The starting design was a 125-residue nanobody set against a bacterial GIY-YIG domain-containing protein. Its long CDR3 lay along a target strand and reached the neighbouring helices, while CDR2 rested on a helix nearby.

Target: MAYSVYILKSKIDGNLYIGQTENISRRLEAHFEGHVKSTKNRRPLTLVHIEHFDSRSEAMRREKEIKRISSKDFKRRLRKRSFG

Starting nanobody: EVQLVESGGGLVEAGGSLRLSCVASGLTLGNVVMAWFRQVPGQEREFVSHIIWETGFIYYADSVKGRFTISRDNAKNAMYLQMNELKPDDTAVYYCAAFEIRVGPADPLDFYEFWGQGTQVTVSS

Here is the predicted structure of the unmutated complex.
């Protein structure tokens, strides 16, 4: 299992970051340590979801699917479930 | 049926230490993220730390880094939080939480689907 799709939630803006990676531990460390430009100013970040895939193409397709979910409905549901 | 049960909370003076435990039952921990959250009445739950069980990858919130240590015991199906150099600001109910890592697509609305009932930590000045 070489590919992961993951979701981070920003404490500052309450919005999600959806990403794909071949190395979840290294990628999460980069986000948390402020080495990813798109999330650097959105920290603190919380890991809230991981899915594993055997191929990059499956992971990339899934990442796009998650990003296409209505962000208004998605954010509303996640606020109610993840942190109260 | 999955259950998470916290213990180890109590009253301690500032600068002191406590060790929290979270014992899981009905959950196979091989593909799990387990986490500690805390909550002060009237505020949202705050992330404290997590561990990705299989890899041992650990992350701490900045407010506790260097003072708190998360660990695990596979034989006991347990996660621990060693809290050192406690401050009054650490006073809260501490919750154990978990979500399963899925192989293949999953419903992303299942974030932290399992929660314990909480254990009170009170740090006096």
């Amino acid at each position: 299992m070489a590919y992961s799709v993951y979701i981070l939630k920003s404490k500052i803006d309450g919005n999600l970051y959806i990403g794909q990676t071949e190395n979840i531990s290294r990628r999460l460390e980069a986000h948390f340590e402020g080495h990813v430009k798109s999330t650097k100013n959105r920290r603190p970040l919380t890991l809230v979801h991981i899915e594993h895939f055997d191929s990059r193409s499956e992971a990339m397709r899934r990442e796009k699917e998650i990003k296409r979910i209505s962000s208004k409905d998605f954010k509303r549901r996640l606020r109610k479930r993840s942190f109260g | 049926e999955v259950q998470l049960v916290e213990s180890g909370g109590g009253l301690v003076e500032a600068g002191g230490s406590l060790r929290l435990s979270c014992v899981a039952s009905g959950l196979t921990l091989g593909n799990v993220v387990m986490a500690w959250f805390r909550q002060v009445p009237g505020q949202e739950r705050e992330f404290v730390s997590h561990i990705i069980w299989e890899t041992g990858f650990i992350y701490y919130a900045d407010s506790v880094k260097g003072r708190f240590t998360i660990s695990r015991d596979n034989a006991k199906n347990a996660m621990y939080l060693q809290m050192n150099e406690l401050k009054p600001d650490d006073t809260a109910v501490y919750y154990c939480a978990a979500f399963e890592i899925r192989v293949g697509p999953a419903d992303p609305l299942d974030f932290y689907e399992f929660w314990g009932q909480g254990t009170q930590v009170t740090v006096s000045s």

All structures and binding outcomes here were computed predictions, and none was measured. Numbering is sequential along each chain rather than by an antibody scheme.

In CDR3, Phe99 covered the target's strand from Leu47 to Ile50, and Arg102 and Gly104 paired backbones with target His52. In CDR2, Phe57 lay across the target helix from Ser25 to Phe32. Each mutant was built on the best design so far, the reference, and compared with it.

P105G/F111G, in CDR3, was predicted to be harmless, and the reference stayed. Pro105 had rested on target Phe53 and Arg62, and Phe111 on Ile7, Val48, His49 and Leu78. The glycines only grazed these surfaces, but binder Pro108 gained target Ile66 and Ile69, perhaps offsetting the loss.

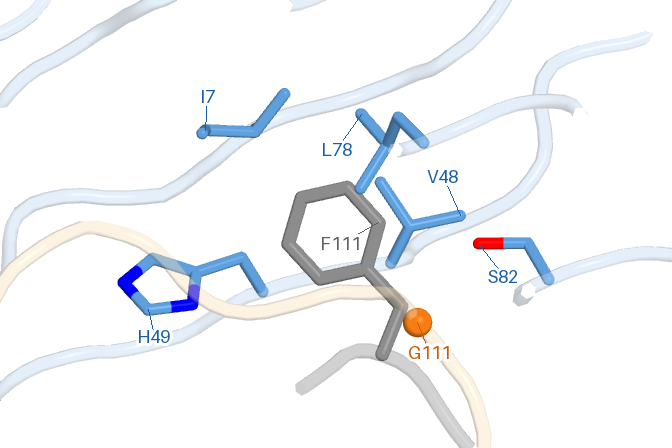
F111G beside target Ile7, Val48, His49 and Leu78, with the old side chain gray, the new one orange and target residues blue. Throughout, dashed lines are the polar contacts of just the one model drawn; some don't hold up in repeat predictions, and the text doesn't count them.

Y59G/G104F made binding less likely, by the model, and gave no reliable pose. It removed the CDR2 ring lying on target Phe32 and put a bulky ring where CDR3 paired with target His52. Either lost aromatic packing or a crowded backbone could have been responsible.

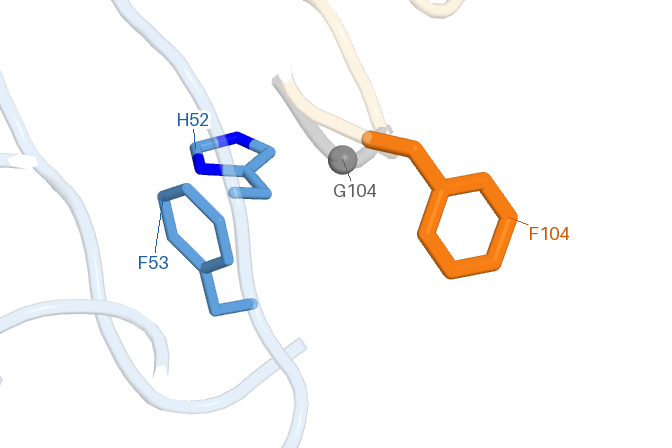
G104F with target His52 and Phe53.

T55S/F57W, in CDR2, was predicted to be very harmful. Thr55 had only brushed target Ser25, whereas Phe57 had covered Ser25, Leu28, Glu29 and Phe32. Tryptophan may have been too large for that helix face, though the mutant could not be placed with confidence and serine may have contributed.

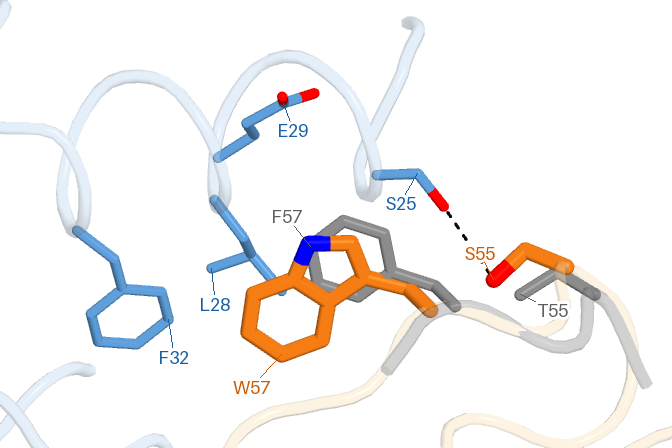
F57W/T55S with target Ser25, Leu28, Glu29 and Phe32.

With V33L/F111S, the model judged binding less likely and left the pose uncertain. Val33 of CDR1 had sat against target Leu47. Since the ring at 111 had been dispensable in the first mutant, crowding by leucine or a polar serine on a nonpolar patch seemed the likelier cause.

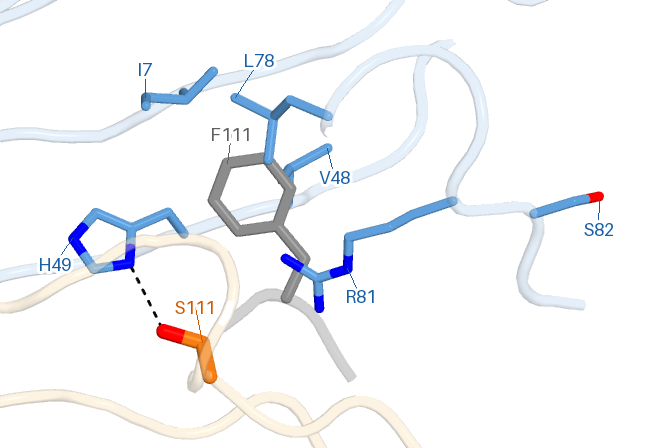
F111S with target Ile7, Val48, His49 and Leu78.

P105N/A106R left predicted binding about the same and was not kept. The backbone of Ala106 in CDR3 had hydrogen-bonded to target Glu51 and Arg62. Asn105 took over those bonds, while Arg106 made only glancing contact. Binder Gly104 lost its pairing with target His52, but Pro108 gained a backbone bond to target His49, suggesting that the loop could trade one hold for another.

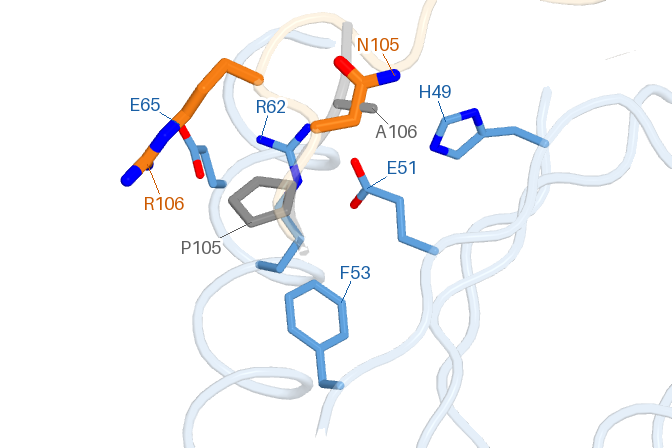
P105N/A106R with target Glu51, Phe53, Arg62 and Glu65.

A large predicted loss followed D107S/Y112H, in CDR3, and no dependable pose emerged. Asp107 had scarcely met target His49, but Tyr112 had hydrogen-bonded to the target's Leu47 backbone and leaned on Val48. The shorter histidine may have been unable to reach that backbone.

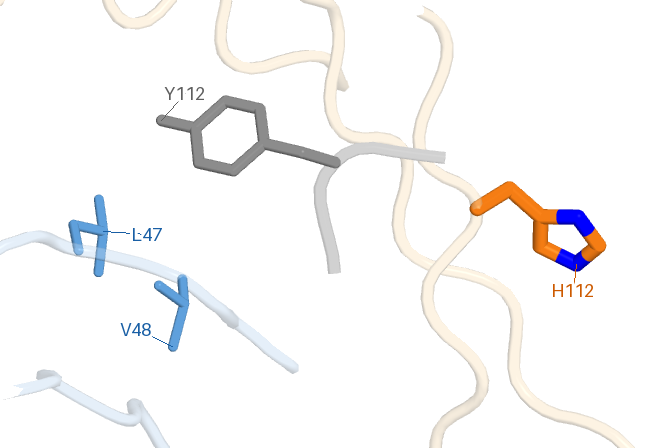
Y112H, overlaid on the reference pose, with target Leu47 and Val48.

P108Q/L109E was far less likely to bind, by the model, which could not settle its position. These CDR3 residues had both lain against target Phe74, with Pro108 also touching His49 and Leu109 touching Arg77. Placing an amide and a charge on this partly nonpolar surface may have cost more in shed water than it returned.

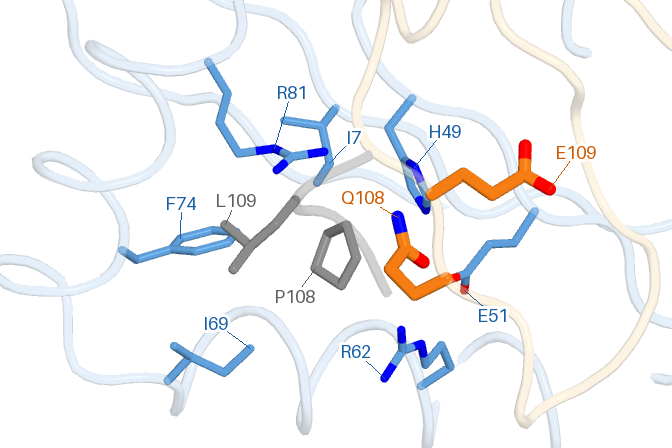
P108Q/L109E, overlaid on the reference pose, with target His49, Phe74 and Arg81.

F99W/L109F, also in CDR3, was predicted to do great harm. Phe99 had spanned four residues of the target strand, and Leu109 had met target Phe74 and Arg77. Both edits preserved hydrophobic character but added bulk, so poor fit was plausible, though there was no trustworthy pose to check.

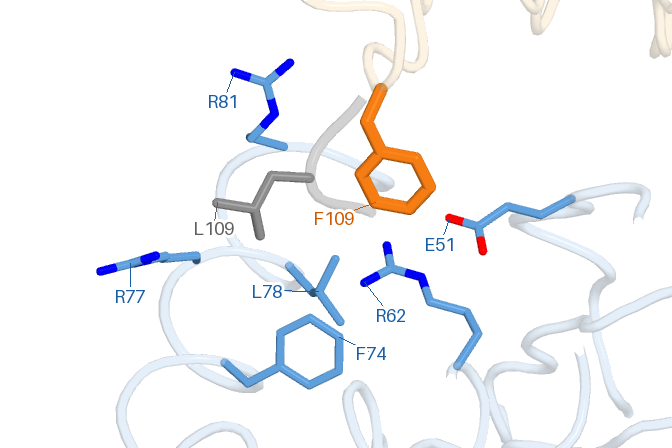
L109F, overlaid on the reference pose, with target Phe74, Arg77, Leu78 and Arg81.

A106G/F111G was predicted to be helpful and became the reference. Gly106 kept the backbone bonds to target Glu51 and Arg62, which need no side chain. Gly111 again gave up most of the ring's packing, and binder Arg102 gained contact with target Glu51. Comparison with P105G/F111G pointed toward Gly106, perhaps through added backbone freedom, but neither edit was tested alone.

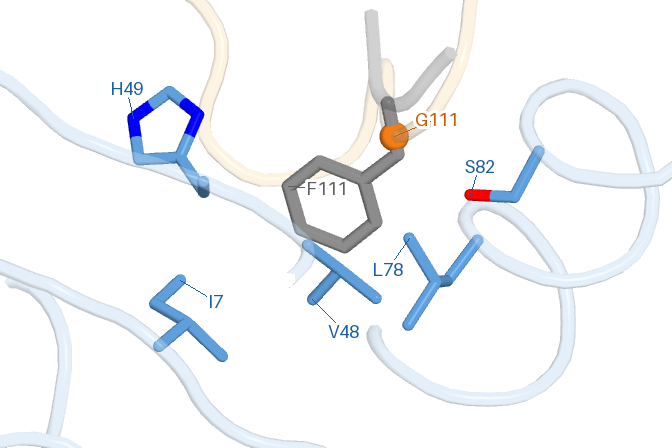
F111G with target Ile7, Val48, His49 and Leu78.

R102H/P105N, in CDR3, made little difference to predicted binding and was set aside. His102 lost arginine's contact with target Glu51 but kept the backbone pairing with Ile50 and His52, while Asn105 only skimmed Glu51 and Arg62. Position 102 apparently worked mainly through its backbone.

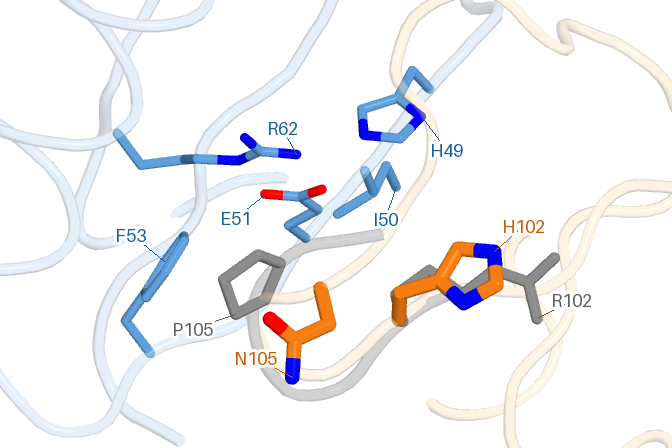
R102H/P105N with target Ile50, Glu51, Phe53 and Arg62.

I52L/E54D, in CDR2, was predicted to be harmless, leaving the reference unchanged. Ile52 had touched target Leu47, whereas Leu52 met Ile24, Leu28 and Ile50, exchanging one aliphatic fit for another. Either acid at 54 remained at the fringe of target His52.

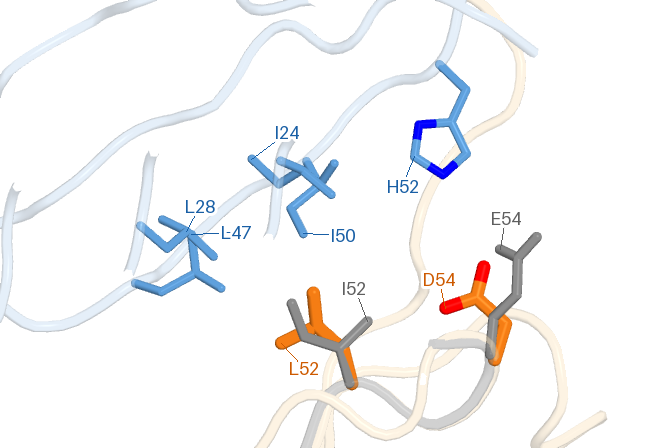
I52L/E54D with target Ile24, Leu28, Leu47, Ile50 and His52.

P108I/L109S made the nanobody more likely to bind, by the model, and was carried forward as the reference. Ile108 retained proline's contacts with target His49 and Ile66 but left Phe74. Ser109 gave up Phe74 and Arg77 and lay lightly near Ile7, Val48 and His49. The contacts did not explain the gain, although a nonpolar 108 beside a small 109 may have let the loop settle better.

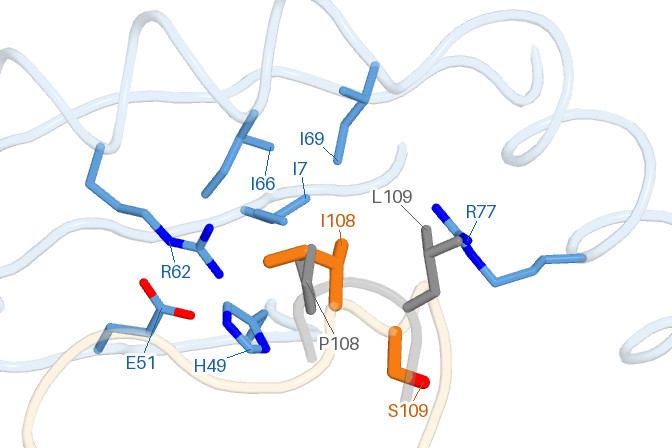
P108I/L109S with target Ile7, His49, Ile66 and Arg77.

G106R/Y112R sharply lowered the predicted chance of binding and left no credible pose. It replaced the CDR3 residues bonded to target Glu51 and Arg62 and to the Leu47 backbone. Arginine at 106 had been tolerated alongside Asn105, so suspicion fell more on the loss of Tyr112, though the surrounding loop had since changed.

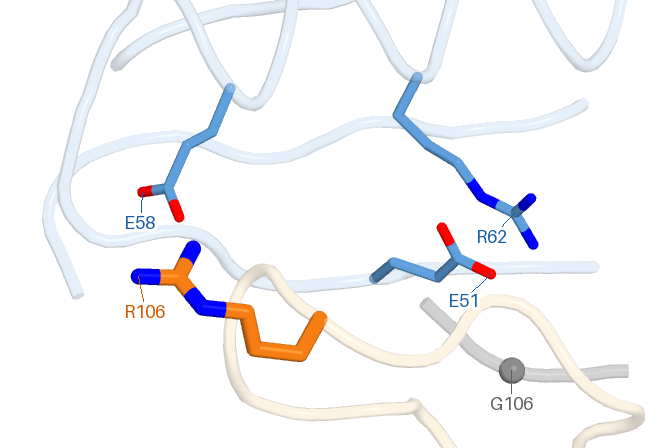
G106R, overlaid on the reference pose, with target Glu51, Glu58 and Arg62.

For T55N/P105G, the prediction was severe harm. Asn55 in CDR2 gained a hydrogen bond to target Ser25, but Gly105 loosened the packing on Phe53 and Arg62, and binder Tyr112 lost its bond to target Leu47. Gly105 had been tolerated earlier, but it now completed a run of three glycines, which may have made CDR3 too flexible. Asn55 could not be excluded as a cause.

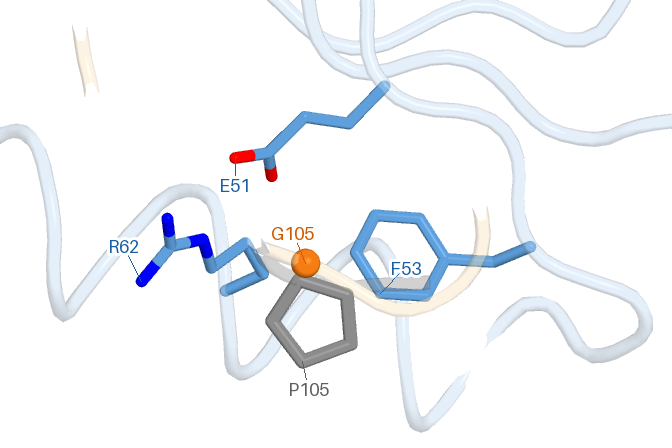
P105G with target Glu51, Phe53 and Arg62.

V103R/G104R, in CDR3, was much less likely to bind, by the model. Residue 103 moved from target Met1 to His52, and Arg104 lost glycine's backbone pairing with His52. Binder Gly106 and Tyr112 also lost their bonds to target Glu51 and Leu47, respectively. Two long, charged side chains seemed to have disturbed the loop's fit along the strand.

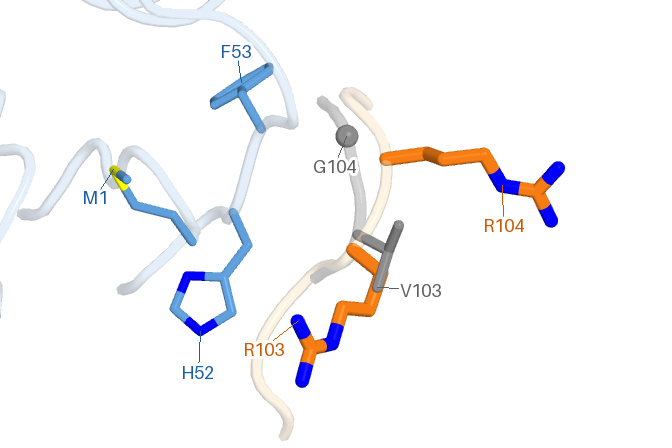
G104R/V103R with target Met1, His52 and Phe53.

I52E/G106T was predicted to be strongly harmful, with no convincing pose. In CDR2 it placed a charge where isoleucine or leucine had met nonpolar target residues such as Leu47. In CDR3, branched threonine may have constrained the backbone that bonded to target Glu51 and Arg62.

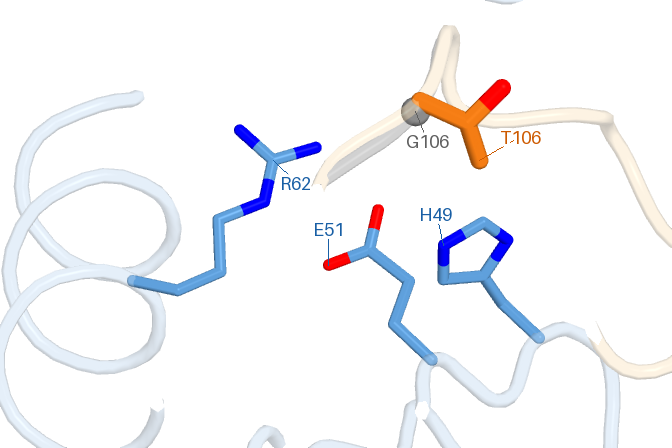
G106T with target His49, Glu51 and Arg62.

The best design overall therefore carried A106G/P108I/L109S/F111G. It was far more likely to bind than the start, by the model, although its interface was predicted with only moderate confidence.

Final nanobody: EVQLVESGGGLVEAGGSLRLSCVASGLTLGNVVMAWFRQVPGQEREFVSHIIWETGFIYYADSVKGRFTISRDNAKNAMYLQMNELKPDDTAVYYCAAFEIRVGPGDISDGYEFWGQGTQVTVSS

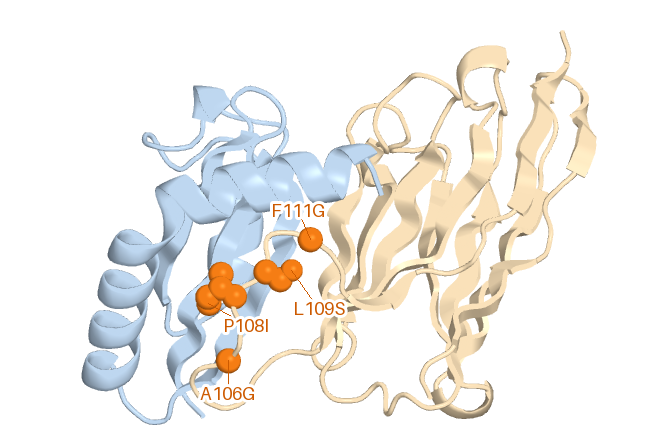
The final complex, with the target pale blue, the binder pale orange and side chains that differ from the start as orange spheres.

The predictions favored a binder that followed the target strand from Leu47 to His52, with Phe99 covering its side chains, residues 102 and 104 pairing with its backbone, and Tyr112 reaching the backbone of Leu47. Binder Val33 and an aliphatic residue at 52 suited the nonpolar surface around target Leu47, while Phe57 and Tyr59 supplied rings for the adjacent helix. Further along CDR3, the model preferred glycine at 104 and 106, a nonpolar 108 against target His49 and Ile66, and small residues at 109 and 111.

Because edits came in pairs, the warnings remained inferences. The predictions argued against tryptophan at 57 or 99, bulk at 104, charge at 52, polar residues at both 108 and 109, three consecutive glycines, and replacing Thr55 or Tyr112.